The starting design was an antibody Fv set against a Rieske domain-containing protein from a Poribacteria bacterium, with the heavy chain (HC) making most of the contact and the light chain (LC) adding a little. All structures and effects here were computed, and none was confirmed by experiment.

Target: MSDYTTVTKTSAIREGRGKAFTINGRRIAIFNENGEFCAVDNTCPHALGSLGRGRIRNGIAVCPVHGYAYDTKTGECQTDPRLRVRTYPVIVEDEEIKVEVKSDA

Starting design: VH: EVQLVESGGGLVQPGGSLRLSCAASGFNILFFIMHWVRQAPGKGLEWVASIMAVLEDTSYADSVKGRFTISADTSKNTAYLQMNSLRAEDTAVYYCARLGEGYLAYWGQGTLVTVSS VL: DIQMTQSPSSLSASVGDRVTITCRASQSIGYGLAWYQQKPGKAPKLLIYSASTLGSGVPSRFSGSRSGTDFTLTISSLQPEDFATYYCQQALFLTSTFGQGTKVEIK

Folding the sequences together gives this model.
């Protein structure tokens, strides 16, 4: 609760798409699928592509560089099971997307 | 182990149609980009089409746009290439491939399509 | 769109020779280039990926290098089994581009 940051409005991220944000020093991709929002690390661990420039479908975010696919609920890579991304709690209040990124203090 | 098995090739007259199948095993095609690549007799490799089934996204070489359609049936773990309005220059061995980084790259054995009167 | 210009189109060499094949990308592709070997009647076999990383089971006489948009496949000491056609390949997300191929003939 204490580390939730208001990031943007729900209208800023098109359905089926993502967008990258810097939140508490971390690059985080936020995706909109059917009005539901999820957040994962923006950097694809395979080749450092931007997941936020990719697409989402059926809970799977796909990196636009080589097509590596990540389950946005678990963070697990479906393309290579040795890879994963972190996931972040998301809440939506009054059409504002808020993401919890705990401080590294 | 990963396997890709093409089928559906054969002899067809110009203007005809064929449907190629690529049965995959050892992985779920939903999460991989699947490709068709062809090679005319004595010629080099030519990319034809690709599909990323999880996104329902496809791409085609200019030489086949409007005539060929790539699709996937993920319940059968199979990719397809529907080839319409076939021409003599479409004569080739057609490979199904999962292209990518080295440990992810796999090719089938190929299926011959001959377009001739 | 990215074009891959491969050279030479063919070459003849003796067993033991050093063979060099080049491929130029029309724009930067980083290290996103693979080299394939194809023998008659068979599907292509991966040799090199990420410009310089050997594929599994590939002999160490094969190597790849990059200088900007120029990529090189080298066979340090040509063997009789290396008679084949070689292709460079680049893949973007849903597209792929192959070089024209280089046929290596052993004298």
């Amino acid at each position: 609760m204490s580390d939730y940051t208001t990031v943007t409005k729900t209208s800023a991220i098109r359905e089926g798409r993502g967008k990258a944000f810097t939140i508490n020093g971390r690059r985080i991709a936020i995706f909109n699928e059917n009005g539901e929002f999820c957040a994962v690390d923006n950097t694809c661990p395979h080749a450092l592509g931007s997941l936020g420039r990719g697409r989402i479908r059926n809970g799977i975010a796909v990196c636009p560089v080589h097509g590596y696919a990540y389950d946005t609920k678990t963070g697990e890579c479906q393309t290579d099971p040795r890879l994963r991304v972190r996931t972040y709690p998301v809440i939506v209040e009054d059409e504002e997307i808020k993401v919890e990124v705990k401080s590294d203090a | 182990e990963v396997q890709l098995v093409e089928s559906g090739g054969g002899l067809v007259q110009p203007g005809g149609s064929l449907r190629l199948s690529c049965a995959a095993s050892g992985f779920n095609i939903l999460f991989f980009i699947m490709h068709w690549v062809r090679q005319a007799p004595g010629k080099g490799l030519e990319w034809v089409a690709s599909i990323m089934a999880v996104l329902e996204d496809t791409s085609y070489a200019d030489s086949v746009k409007g005539r060929f359609t790539i699709s996937a049936d993920t319940s059968k773990n199979t990719a397809y290439l529907q080839m319409n309005s076939l021409r003599a220059e479409d004569t080739a061995v057609y490979y199904c491939a999962r292209l990518g980084e080295g440990y992810l790259a796999y090719w089938g054995q190929g299926t011959l399509v001959t377009v001739s009167s | 769109d990215i074009q891959m210009t491969q050279s030479p189109s063919s070459l003849s060499a003796s067993v033991g020779d050093r063979v060099t094949i080049t491929c130029r990308a029309s724009q930067s592709i980083g290290y996103g280039l693979a080299w394939y070997q194809q023998k008659p009647g068979k599907a292509p076999k991966l040799l090199i990926y990420s410009a310089s990383t050997l594929g599994s089971g590939v002999p160490s006489r094969f190597s790849g290098s990059r200088s900007g948009t120029d990529f090189t496949l080298t066979i340090s000491s040509l063997q009789p089994e290396d008679f084949a056609t070689y292709y460079c390949q680049q893949a973007l997300f849903l597209t792929s581009t192959f070089g024209q191929g280089t046929k290596v003939e052993i004298k």

Residues are numbered sequentially along each chain, not by an antibody scheme. CDR-H2 lay against the target's strands: HC M52 rested on target V62, HC L55 on R55 and V62, and HC V54 on I60, with a backbone hydrogen bond to R57. HC E56 and D57 formed salt bridges with target R57 and R55, respectively. In CDR-H1, HC F31 covered target I60 and Q78, while HC F32 met T79. LC F93, in CDR-L3, sat against target V62, P64 and G67.

The first mutant combined HC G100->Q, LC G32->D and LC F93->Y, and predicted binding was essentially unchanged. Neither glycine had made a steady contact. HC Q100, in CDR-H3, now grazed target Y68 and T79, and LC D32, in CDR-L1, hydrogen-bonded to H66. LC Y93 gave up target V62 but gained a backbone-to-backbone hydrogen bond with V65. These contacts brought no net benefit, so the starting design remained the parent sequence.

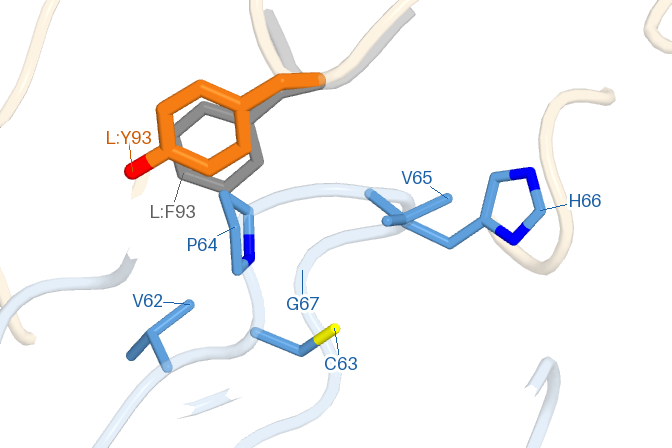
LC F93->Y beside target V62 through G67, with the old side chain gray, the new one orange and target residues blue. Here and below, any dashes link polar atoms that lie close in one sampled model; the text follows the consensus of the predictions, so the two can differ.

With HC V54->S, L55->E and D57->G, predicted binding was far weaker. The antibody could no longer be placed reliably, leaving no new contacts to interpret. Removing two hydrophobic side chains from target I60 and V62, along with the salt bridge to R55, probably undermined the CDR-H2 anchor.

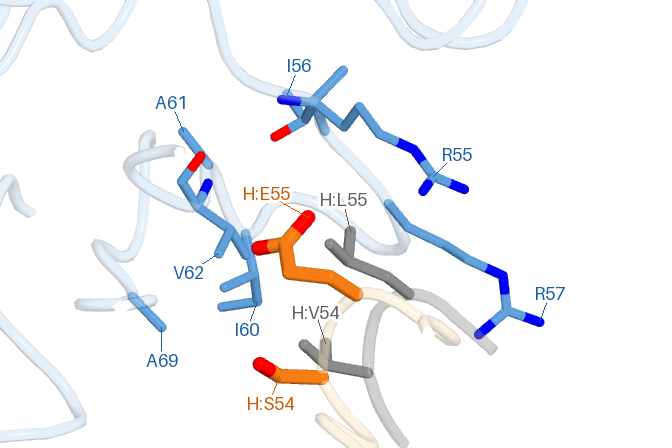
HC L55->E and V54->S, overlaid on the parent's pose, near target R55, R57, I60 and V62.

A mutant carrying HC A53->Y, L55->T and Y103->H was predicted to bind much more weakly, and its placement was also uncertain. HC A53 had only brushed target R57, and HC Y103 had no stable contact. Tyrosine may have crowded CDR-H2, or threonine may have covered target R55 and V62 less well than leucine.

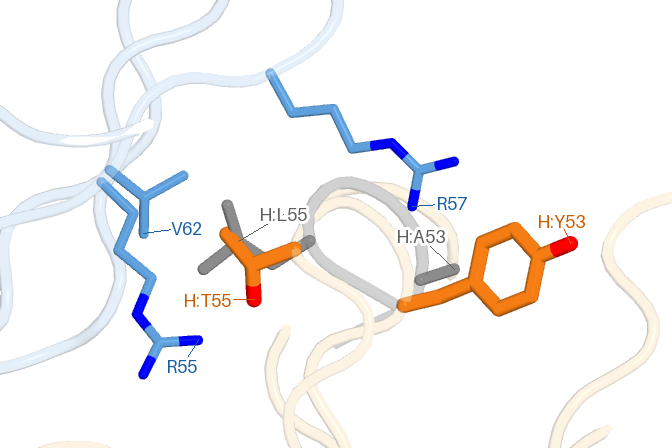
HC L55->T and A53->Y with target R55, R57 and V62.

Next came HC F31->W, HC D57->P and LC L92->N, with a strongly negative predicted effect. No trustworthy binding geometry emerged. Proline removed the charge paired with target R55 and may have distorted the loop, while tryptophan may have been too large against I60 and Q78. LC L92 had only skimmed target V65.

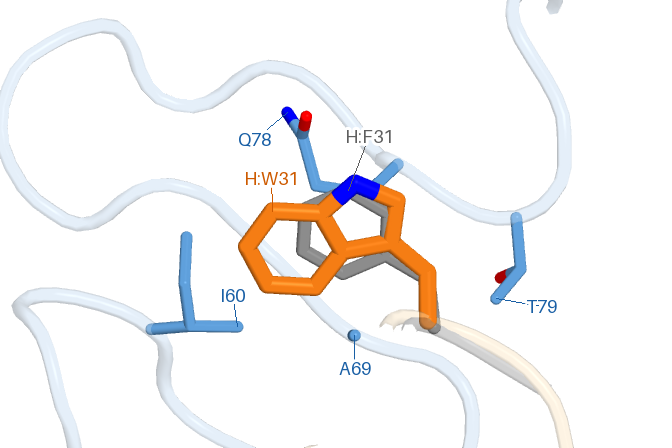
HC F31->W with target I60, A69, Q78 and T79.

The swaps HC V54->I, LC T53->S and LC F93->Y made predicted binding stronger, and all three entered the parent sequence. HC I54 kept the backbone bond to target R57 and the contact with I60, where its extra carbon may have improved the hydrophobic fit. HC F31 gained a backbone hydrogen bond to target T79. LC S53, in CDR-L2, stayed off the interface. LC Y93 leaned only on target G67 in this comparison, although later ones also showed it meeting P64 and bonding to the V65 backbone. No swap could be credited individually.

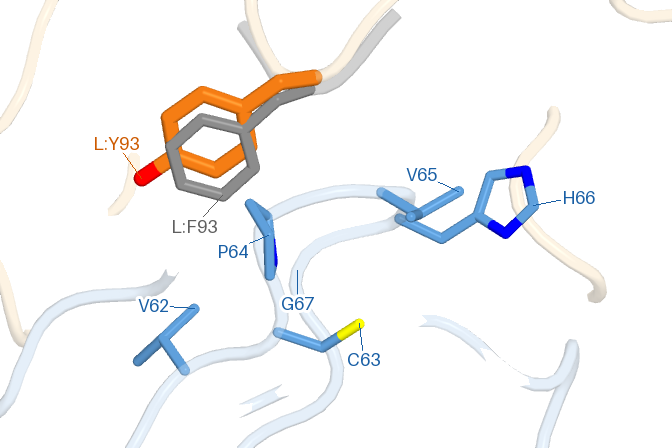
LC F93->Y alongside target V62, P64, V65 and G67.

On that background, HC G100->Q, HC E101->G and LC G32->D had a positive predicted effect and were carried forward. Where glycine had offered no steady contact, HC Q100 lay against target Y68 and T79 and hydrogen-bonded to the T79 backbone. LC D32 pressed against target H66 and hydrogen-bonded to it, a natural pairing of carboxylate and imidazole. HC L55 also gained a backbone bond to target R55. HC position 101 made only glancing contacts before and after. Both glycine replacements had appeared in the neutral first mutant, so removing the glutamate may have let CDR-H3 settle, though the parent sequence had also changed.

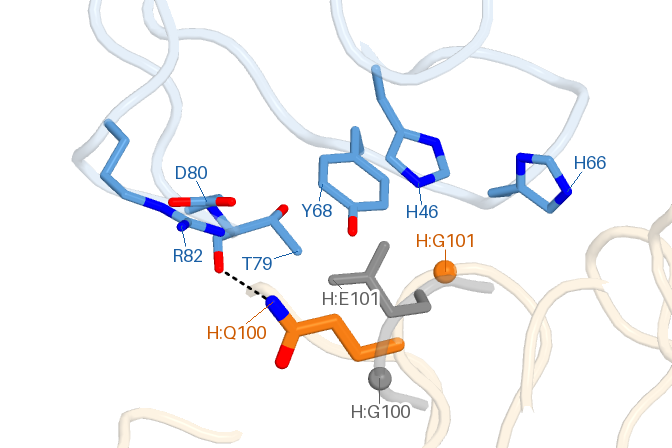
HC E101->G and G100->Q among target H46, H66, Y68 and T79.

Predicted binding became much weaker with HC I54->L, LC D32->H and LC Y93->W. The first two kept their predecessors' contacts. LC W93 reached target V62 but lost P64 and the backbone bond with V65, and HC F31 lost its bond to T79. The larger ring may have fitted this target loop poorly, although the contacts only partly explained so large a drop.

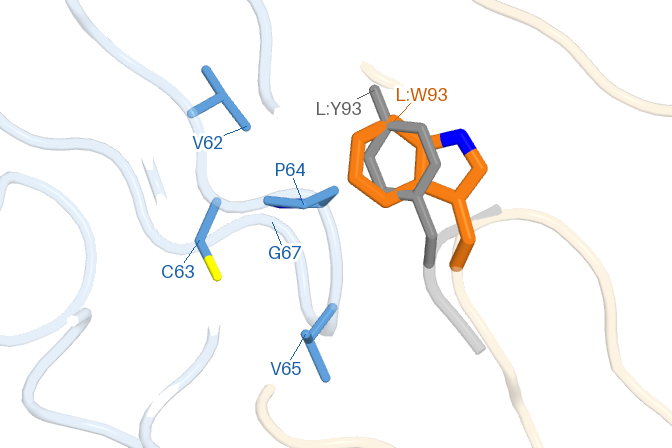
LC Y93->W next to target V62, P64, V65 and G67.

Combining HC L55->F, Q100->S and G101->F gave a strongly negative predicted effect. HC F55 spread across target R55, I56, R57 and V62 but lacked the backbone bond to R55. HC S100, presumably too short, lost target T79 and scarcely reached Y68, while HC F101 found no firm contact. Elsewhere, the bond from HC F31 to target T79 disappeared, as did LC packing against H66 and P64.

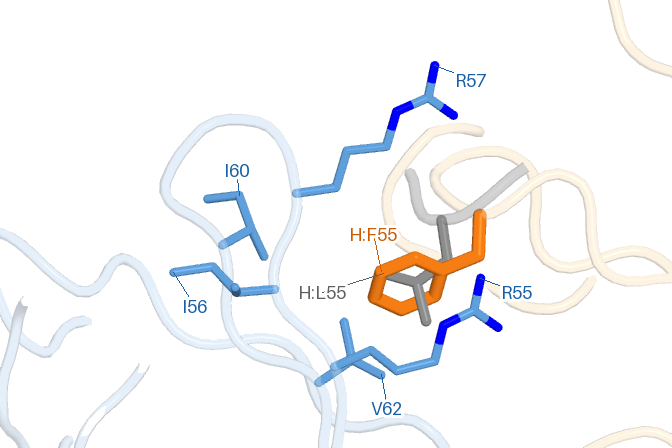
HC L55->F against target R55, I56, R57, I60 and V62.

The mutant with HC L55->F, HC G102->K and LC Y93->L was predicted to bind more weakly. Phenylalanine again traded the backbone bond to target R55 for broader contact. HC K102 and LC L93 both settled against target H66, but the leucine abandoned tyrosine's hold on P64, V65 and G67. HC M52 left target V62, and the hydrogen bonds to T79 were lost. The added contact apparently did not make up for these losses.

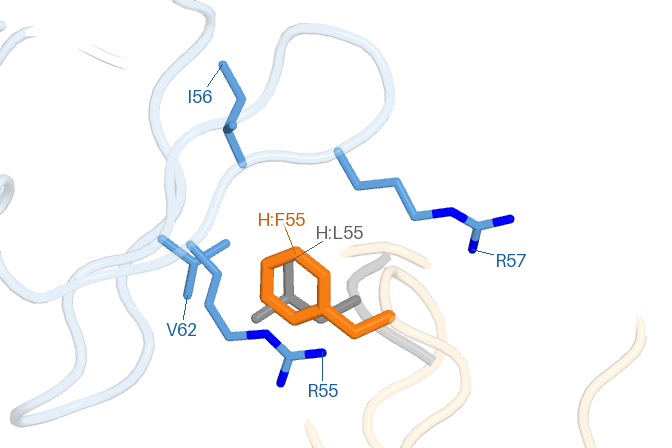
HC L55->F with target R55, I56, R57 and V62.

For HC F31->V, HC L55->V and LC D32->R, predicted binding was far weaker. HC V31 no longer reached target I60, and HC V55 shifted from R55 to R57, losing its backbone bond. LC R32 merely brushed target H66, consistent with arginine being unable to accept a hydrogen bond as aspartate can. HC Q100 also came away from target T79.

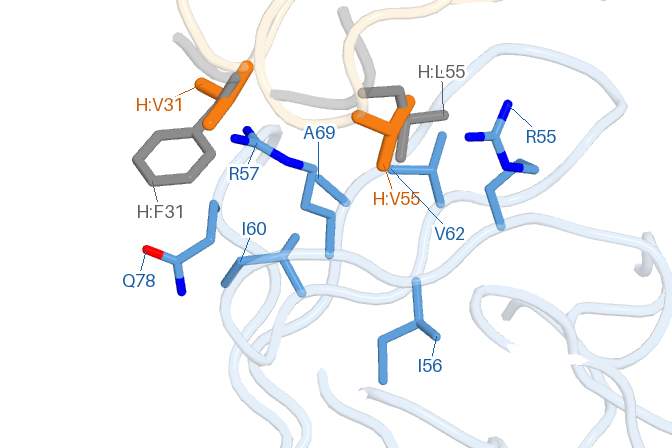
HC F31->V and L55->V near target R55, R57, I60, V62 and Q78.

The predicted effect of HC I33->L, LC L92->K and LC Y93->K was sharply negative. HC L33 lost isoleucine's faint contact with target H66 and G67, and LC K92 remained marginal at V65. LC K93 made no lasting contact, suggesting that a flexible, charged chain was a poor substitute for a ring against target P64 and G67. The hydrogen bonds from LC D32 to target H66 and from HC L55 to target R55 went too.

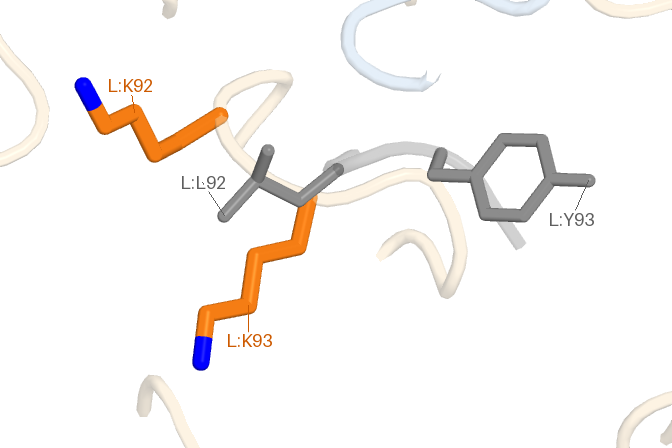
LC Y93->K and L92->K, with the parent overlaid on the mutant's pose.

Swapping in HC F32->L, HC I33->N and LC Y93->H left predicted binding much weaker. HC L32 hardly reached target T79, HC N33 had no steady partner, and LC H93 retained only G67. HC F31 and Q100 lost their bonds to target T79 as well, so the HC F32 ring may have helped organize that side of the interface.

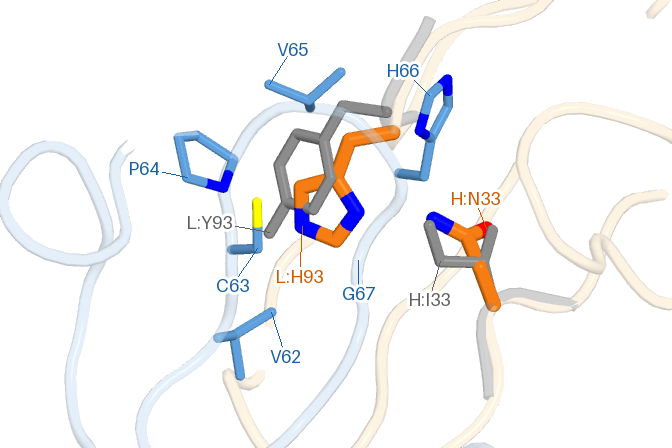
LC Y93->H and HC I33->N with target V62 through G67.

With HC L55->N, G101->D and G102->S, the antibody was predicted to bind far more weakly. HC D101 gained packing and hydrogen bonds with target H46 and H66, while HC S102 stayed peripheral. However, HC N55 kept only target V62, HC Q100 lost T79, and LC Y93 lost P64. Burying a carboxylate costs desolvation energy, and the new bonds may not have repaid both that and the lost hold on target R55.

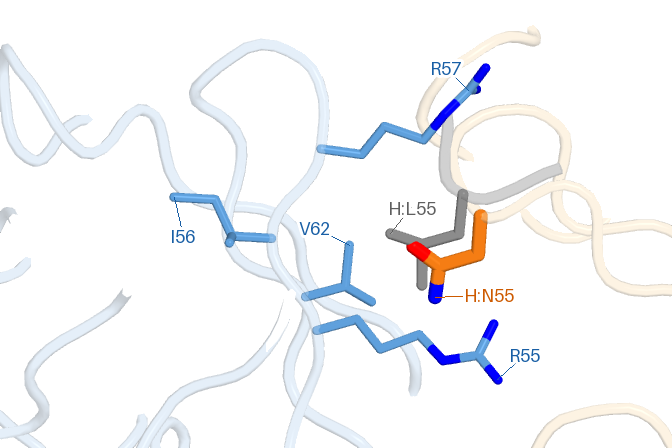
HC L55->N beside target R55, I56, R57 and V62.

Another mutant, HC F31->M, I54->V and L55->V, had a strongly negative predicted effect. All three side chains still lay against their target partners, and HC V55 added I56 and R57. Yet their backbone bonds to target T79, R57 and R55 all vanished. Side-chain shape probably mattered for aligning the backbone, beyond simply supplying a hydrophobic surface.

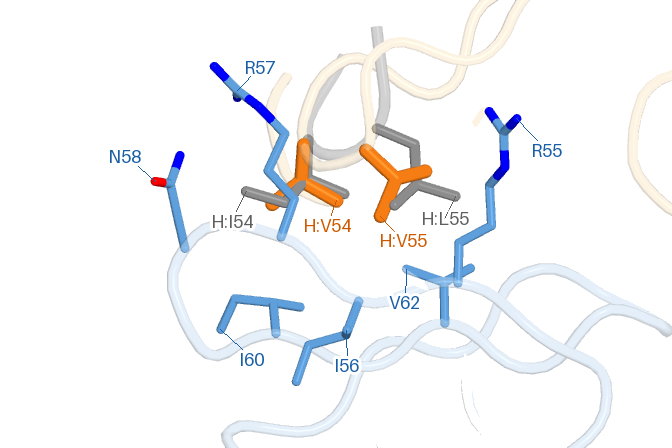
HC L55->V and I54->V along target R55, I56, R57, I60 and V62.

The mutant with HC I33->L, L99->Q and L104->F was predicted to bind more tightly and became the parent sequence. HC L33 grazed target H66 and G67 as isoleucine had, HC Q99 came just within reach of H66, and HC F104 stayed off the target. HC Q100 exchanged its hold on target T79 for a hydrogen bond to Y68, but that bond had also appeared in unfavorable mutants, as had HC L33. The contacts did not explain the gain, though better internal support for CDR-H3 was one possibility.

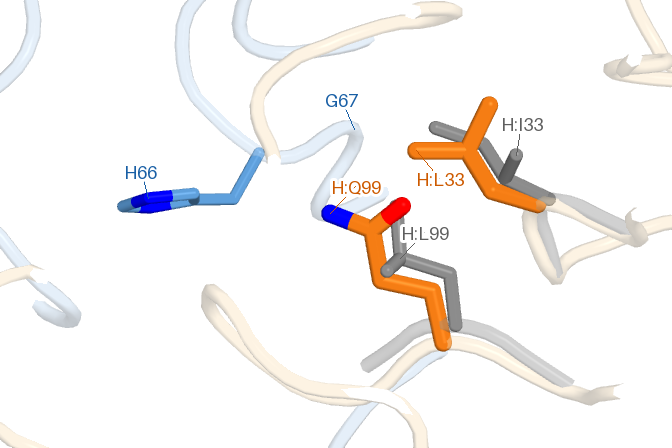
HC I33->L and L99->Q near target H66 and G67.

That mutant was the best overall, with predicted binding far stronger than at the start and a confidently modelled interface. It carried HC I33->L, V54->I, L99->Q, G100->Q, E101->G and L104->F, plus LC G32->D, T53->S and F93->Y.

Final design: VH: EVQLVESGGGLVQPGGSLRLSCAASGFNILFFLMHWVRQAPGKGLEWVASIMAILEDTSYADSVKGRFTISADTSKNTAYLQMNSLRAEDTAVYYCARQQGGYFAYWGQGTLVTVSS VL: DIQMTQSPSSLSASVGDRVTITCRASQSIGYDLAWYQQKPGKAPKLLIYSASSLGSGVPSRFSGSRSGTDFTLTISSLQPEDFATYYCQQALYLTSTFGQGTKVEIK

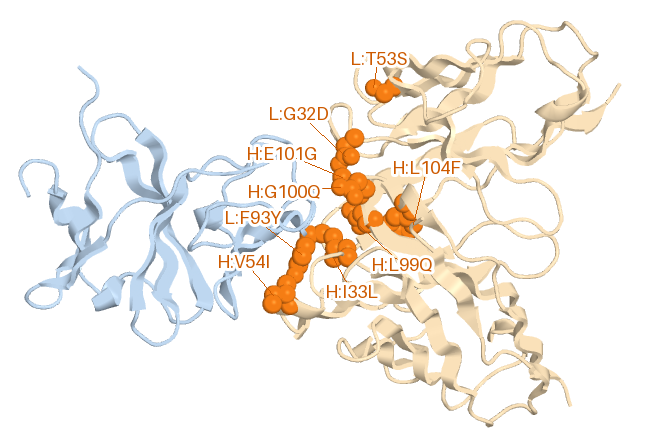
The final complex, with the target pale blue, the binder pale orange and side chains that differ from the start as orange spheres.

The predictions favored a binder that combined hydrophobic packing with backbone hydrogen bonds along the target's strands. That meant HC M52, I54 and L55 over target I60 and V62, flanked by acidic HC E56 and D57 for target R57 and R55. Aromatic HC F31 and F32 suited the target's I60, Q78 and T79 patch. The target stretch from P64 to Y68 was best served by LC Y93 against P64 and G67, a small acidic LC D32 at H66, and HC Q100 and G101 hydrogen-bonding to Y68.

Because the swaps came in groups, the cautions for single positions remained inferences. Every mutant that replaced HC L55, HC F31 or an established LC Y93 had weaker predicted binding, as did those that removed HC D57 or put arginine or lysine into the contacting LC loops. Above all, the predictions favored keeping the backbone bonds to target R55, R57, V65 and T79 over trading them for broader side-chain contact.